The target is a bacterial plasmid stabilization protein, possibly just one domain of it. The site of interest spans helices, strands and loops, and mixes aromatic and aliphatic side chains with many arginines and histidines.

Target sequence: MGLAELELHPEAVAEAKATREWYAERSPRAAARFVIELDGALGRIREFPDLWPSYLHGTRRCLLHHFPYQIVYRQLDDVIQVVAVAHCRRRPGYWRHR

The starting design is a helical minibinder of 74 residues: MTPEEYFAKIDSIKAQLESNLKKLRKTGSKEEKKRLMKKIRDLSNEYYDLMMQFKDQYRGKVDEFADKYDDEND

All structures and outcomes here come from comparing computed models, and none is measured. Each variant is made from the current lead, initially the starting design, and judged against it.

## Variant 1: position 41

Changing arginine 41 to phenylalanine, in the binder's second helix, ranks worse than the start. A flexible, positively charged side chain becomes a rigid aromatic one. Neither design can be placed reliably on the target, so no contact explains the drop, and arginine stays.

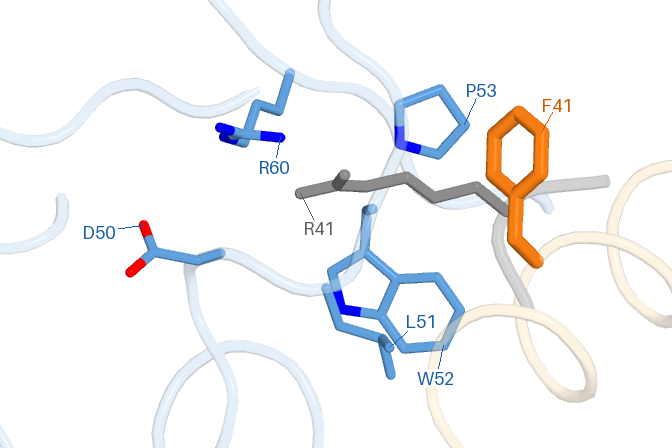
Arginine 41 to phenylalanine near target Asp50, Leu51, Trp52 and Arg60, with the old side chain in gray, the new in orange and target residues in blue. Each close-up shows one of several predicted models, with close polar atoms joined by dashes; the text follows the consensus of the predictions, so the two can differ.

## Variant 2: position 40

Substituting isoleucine 40 to serine, also in the second helix, leaves the ranking about level. A branched hydrocarbon gives way to a small hydroxyl group, but with the binding mode uncertain in both designs, the tie says little about the position. The substitution is not kept.

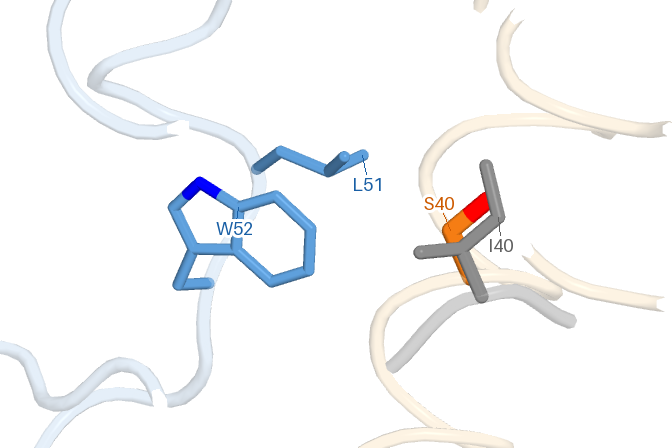
Isoleucine 40 to serine, with target Leu51 and Trp52.

## Variant 3: position 48

Tyrosine 48 to glutamate is predicted to impair binding. An acid on the second helix might seem a natural match for an arginine-rich target, but it costs a broad aromatic surface. That loss may matter more, although neither model is dependable enough to tell. The starting design remains the current lead.

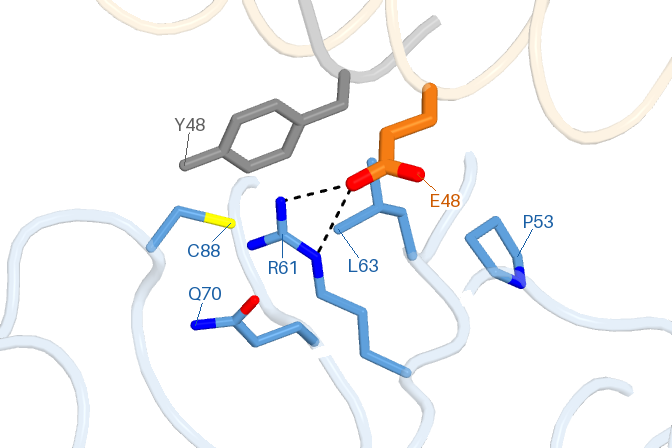
Tyrosine 48 to glutamate among target Pro53, Arg61, Leu63 and Gln70.

## Variant 4: position 51

The variant taking methionine 51 to phenylalanine underperforms in silico and is dropped. This second-helix position stays hydrophobic, so a stiff ring may simply fit less easily than a pliable chain. There is still no trustworthy complex in which to check that idea.

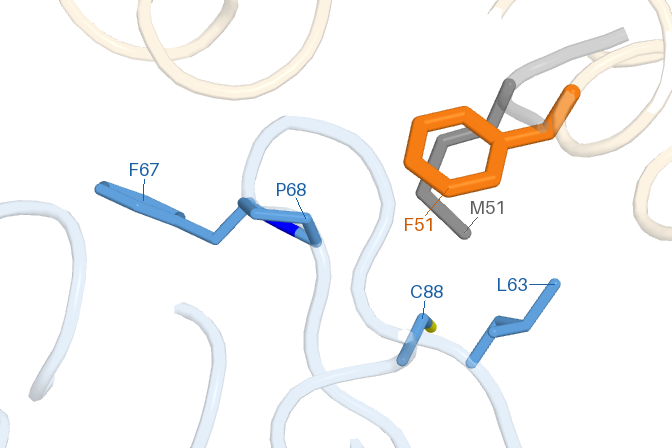
Methionine 51 to phenylalanine beside target Leu63, Phe67, Pro68 and Cys88.

## Variant 5: position 59

Arginine 59 to glycine, in the loop between the binder's second and third helices, ranks better and becomes the current lead. The binder now takes up a defined position on the target, yet Gly59 makes no consistent contact with it. The benefit is presumably indirect: glycine may ease the turn, or removing a positive charge may help near a basic surface.

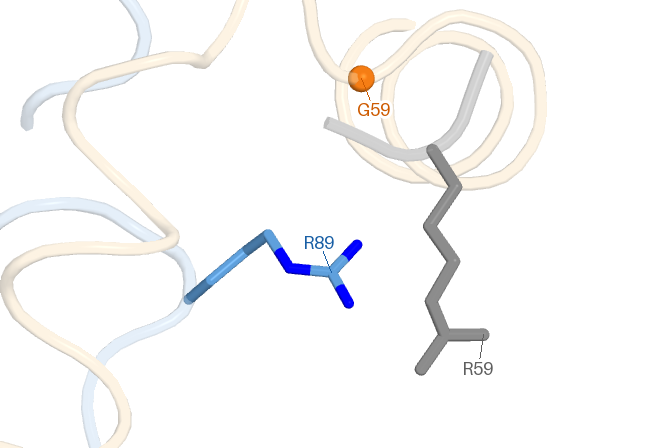
Arginine 59 to glycine, shown with target Arg89.

## Variant 6: position 45

With asparagine 45 changed to methionine, the design is expected to be a weaker binder. In the current lead, this second-helix asparagine only grazes target Pro53 and Arg61, and with methionine the placement becomes uncertain again. A short polar amide plausibly suits the neighboring arginine better than a longer nonpolar chain does. Asn45 is retained.

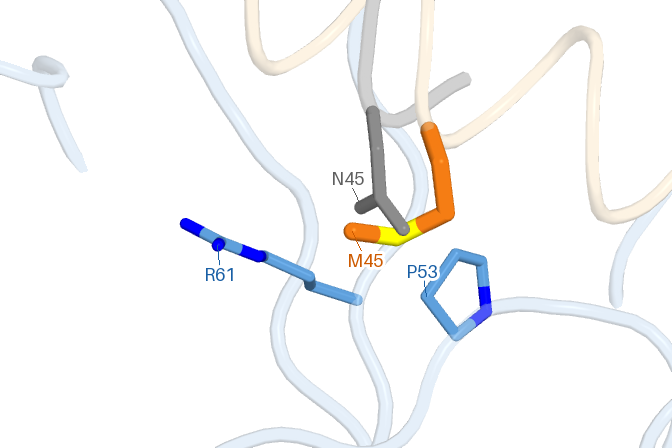
Asparagine 45 to methionine next to target Pro53 and Arg61.

## Variant 7: position 18

Glutamate 18 to arginine, in the first helix, ranks far worse. Glu18 has no lasting contact with the target, and the variant has no reliable binding mode, so contacts do not explain the result. Reversing the charge may weaken the overall attraction to an arginine-rich site. The current lead is unchanged.

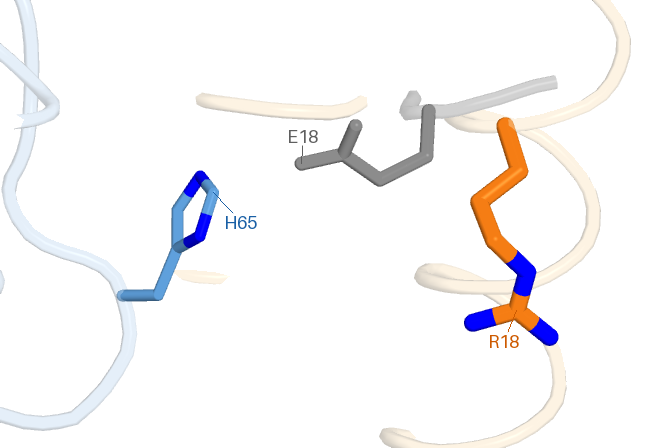
Glutamate 18 to arginine near target His65, with the variant overlaid on the earlier design's pose.

## Variant 8: position 14

Changing lysine 14 to isoleucine is predicted to improve binding. From the first helix, the lysine rests against target His65, whereas isoleucine lies against both His65 and His66. A compact, uncharged side chain probably covers these rings better.

Elsewhere, binder Asn45 gains a hydrogen bond to target Arg61, and binder Asp63 now sits against target Tyr23 and hydrogen bonds to it. Binder Tyr47 loses its hydrogen bond to the backbone of target His65, while a potentially repulsive approach between binder Lys55 and target Arg89 disappears. These shifts may contribute to the result. Ile14 joins Gly59 in the current lead.

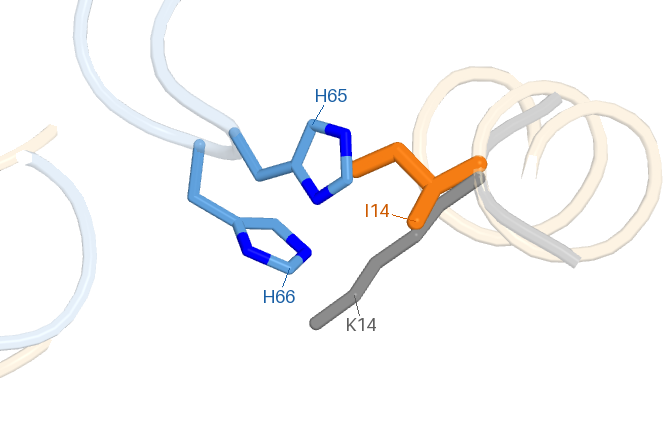
Lysine 14 to isoleucine alongside target His65 and His66.

## Variant 9: position 74

Aspartate 74 to glutamine, at the binder's C-terminal end, underperforms badly in silico. The aspartate forms a salt bridge with target Arg29, while neutral glutamine finds no stable partner. Binder Phe65 also leaves target Phe67, although binder Val62 and Tyr69 pick up contacts with target Pro68 and His66, respectively. The lost charge pair is the likeliest cause, and Asp74 stays.

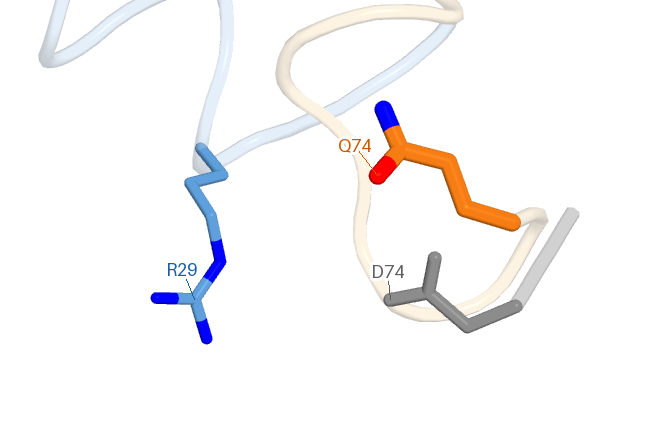
Aspartate 74 to glutamine, with target Arg29.

## Variant 10: position 10

Isoleucine 10 to leucine ranks much worse and is discarded. Ile10, in the first helix, only brushes target His66, yet with its isomer the binder can no longer be placed with confidence. So light a contact hardly explains this. The different branching might disturb how the binder's own helices fit together.

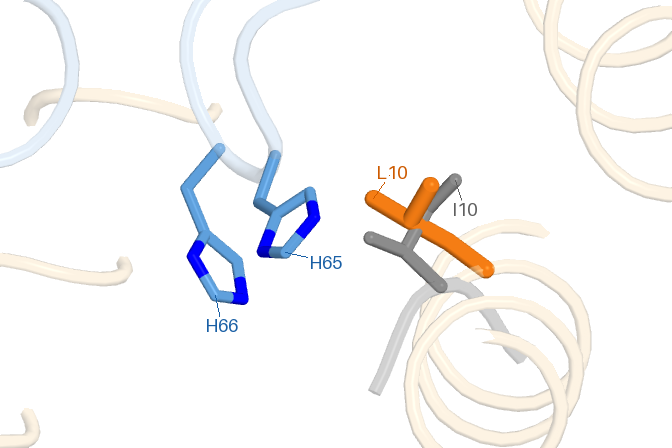
Isoleucine 10 to leucine near target His65 and His66.

## Variant 11: position 70

Taking aspartate 70 to isoleucine, in the third helix, gives what is expected to be a much stronger binder. The aspartate just skims target Arg26 and Ser27, whereas isoleucine nestles against Arg29, Ala30, Arg33 and Phe67. Arginine has a hydrocarbon stem beneath its charged tip, so together with alanine and phenylalanine these residues probably offer a nonpolar patch.

Binder Tyr47 also gains contact with target Leu64 and trades a backbone hydrogen bond at target His66 for one at His65. Target Cys88 now meets binder Lys55 and loses binder Tyr48, and binder Met52 parts from target Arg89. Ile70 is carried forward.

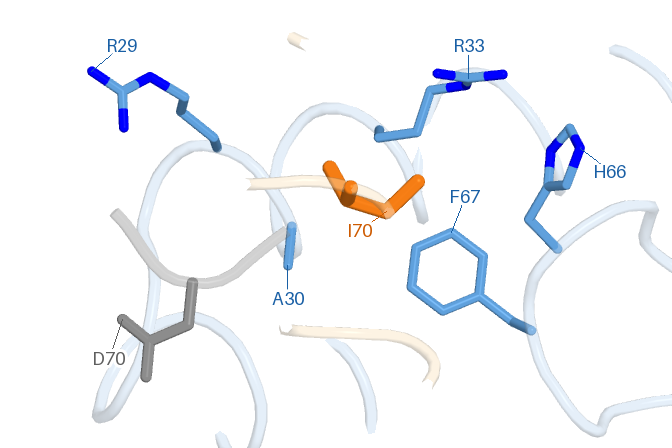
Aspartate 70 to isoleucine among target Arg29, Ala30, Arg33 and Phe67, with the old binder superimposed on the new pose.

## Variant 12: position 41

Arginine 41 to alanine is predicted to weaken binding. In the current lead, Arg41 lies along target Leu51 and hydrogen bonds to the backbone of Asp50 and Leu51. Alanine makes only glancing contact with target Leu51 and Pro53. Farther off, binder Asp63 loses its packing against target Tyr23, and binder Asp74 exchanges packing against target Arg29 for a backbone hydrogen bond.

Arg41 sits close to the like charge of target Arg60, but its reach and hydrogen bonds appear to outweigh that cost. It stays.

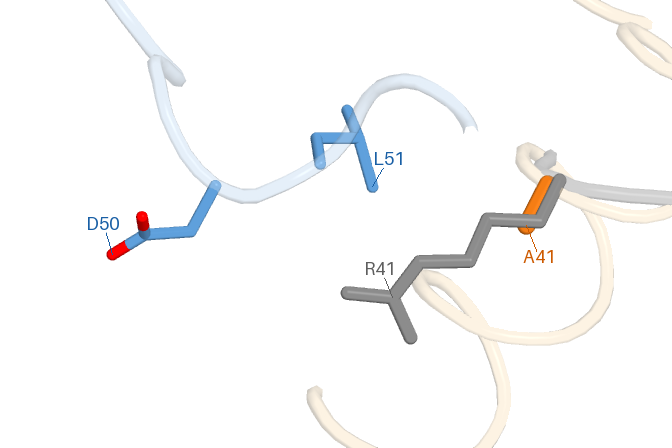
Arginine 41 to alanine beside target Asp50 and Leu51.

## Variant 13: position 48

Changing tyrosine 48 to histidine ranks far worse, so tyrosine is kept. Both rings lie against target Arg61 and Leu63, and the contacts alone do not account for the gap. The smaller, more polar histidine may cover this surface poorly, which would also fit the earlier result with glutamate.

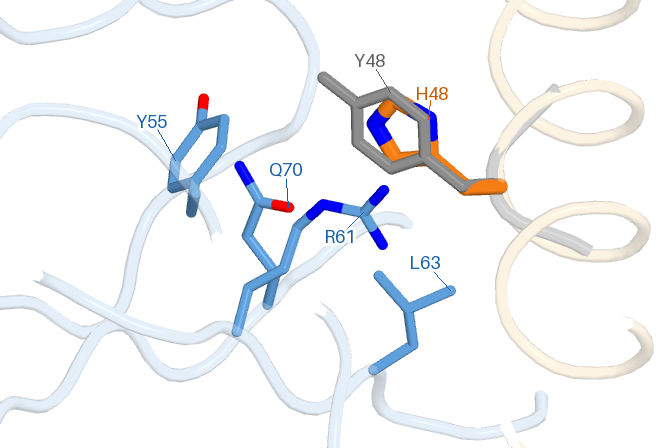
Tyrosine 48 to histidine, with target Tyr55, Arg61, Leu63 and Gln70.

## Variant 14: position 67

Aspartate 67 to isoleucine outperforms the current lead in silico by a wide margin. The aspartate contacts target Tyr23, and isoleucine keeps that contact while extending to Arg26. Lying about a turn from Ile70 on the binder's third helix, it probably continues a hydrophobic strip against the target helix and avoids the cost of partly burying a carboxylate. This variant becomes the current lead.

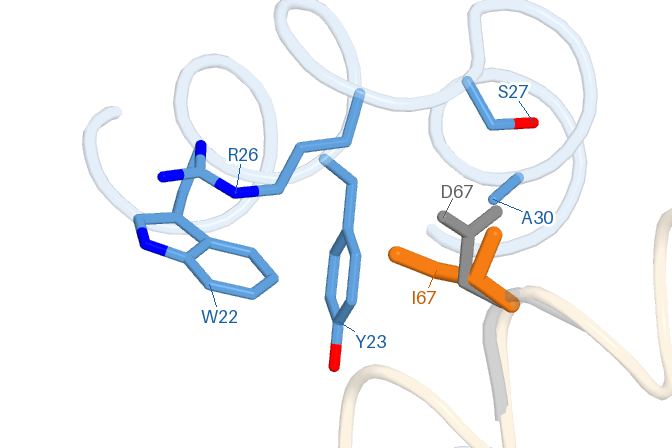
Aspartate 67 to isoleucine near target Trp22, Tyr23, Arg26 and Ser27.

## Variant 15: position 48

Tyrosine 48 to tryptophan makes no appreciable difference to predicted binding. The larger ring keeps target Arg61 and Leu63 and also reaches Tyr55 and Gln70, while binder Met52 loses target Cys88. Taken with glutamate and histidine, this suggests that the position needs a large aromatic ring and that tyrosine is already large enough. Tyr48 remains.

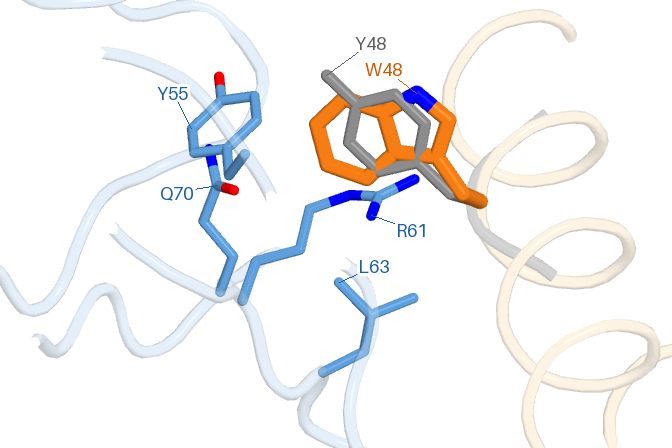
Tyrosine 48 to tryptophan among target Tyr55, Arg61, Leu63 and Gln70.

## Variant 16: position 60

The substitution of glycine 60 to tryptophan ranks about the same and is not adopted. From the loop before the third helix, either residue makes only marginal contact with target Arg89. The added bulk seems to be tolerated without finding a useful surface.

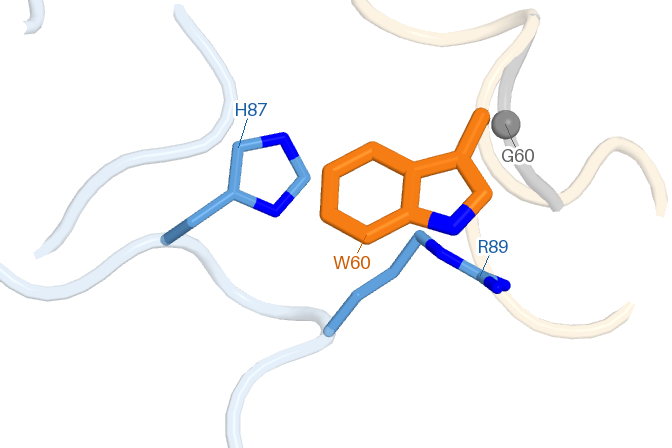
Glycine 60 to tryptophan, shown with target His87 and Arg89.

## Variant 17: position 7

Phenylalanine 7 to serine, in the first helix, performs on a par with the current lead in silico. The phenylalanine leans on target His66, a contact that serine does not maintain. Binder Asp11 also loses its hydrogen bond to that histidine. Binder Tyr47 stops packing against target Leu64 and shifts a hydrogen bond from the backbone of target His65 to that of His66. The ring appears dispensable, but replacing it brings no gain, so Phe7 stays.

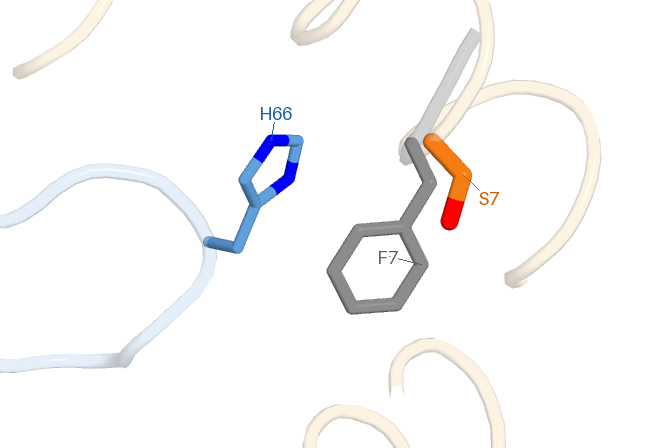
Phenylalanine 7 to serine next to target His66.

## The best design and what the predictions favor

The best design is variant 14, which ranks far better than the start and has a confidently modelled interface. It combines lysine 14 to isoleucine, arginine 59 to glycine, aspartate 67 to isoleucine and aspartate 70 to isoleucine.

Its sequence is: MTPEEYFAKIDSIIAQLESNLKKLRKTGSKEEKKRLMKKIRDLSNEYYDLMMQFKDQYGGKVDEFAIKYIDEND

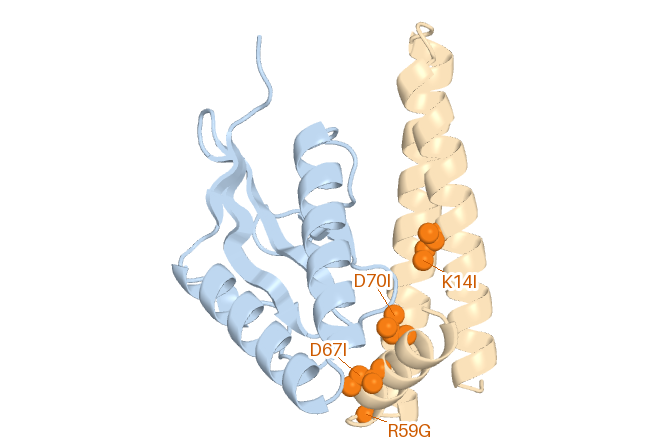
The whole final complex, with the target in pale blue, the binder in pale orange and the side chains that differ from the start as orange spheres.

Above all, the predictions favor hydrophobic side chains on the binder's third helix, even though the surface opposite is rich in arginine. Ile67 covers target Tyr23 and Arg26, and Ile70 fits among target Arg29, Ala30, Arg33 and Phe67. On the first helix, isoleucine is likewise preferred to lysine at position 14, against target His65 and His66.

Along the second helix, the models favor a large aromatic residue at 48, over target Arg61 and Leu63. They also favor polar residues with specific partners: arginine at 41 for the backbone of target Asp50 and Leu51, and asparagine at 45 for target Arg61. Methionine at 51 meets target Pro68 and Cys88. Outside the helices, glycine is preferred to arginine at 59, and an acid is favored at 74, which in the best design rests against target Arg29 and forms a salt bridge with Arg33.

The predictions argue against neutralizing binder Asp74, reversing the charge at 18, putting a smaller polar residue at 48 or replacing Arg41 with alanine or phenylalanine. Hydrophobic side chains also have to suit their place, since leucine at 10, methionine at 45 and phenylalanine at 51 all rank worse, and the extra bulk of tryptophan at 48 or 60 brings no predicted benefit.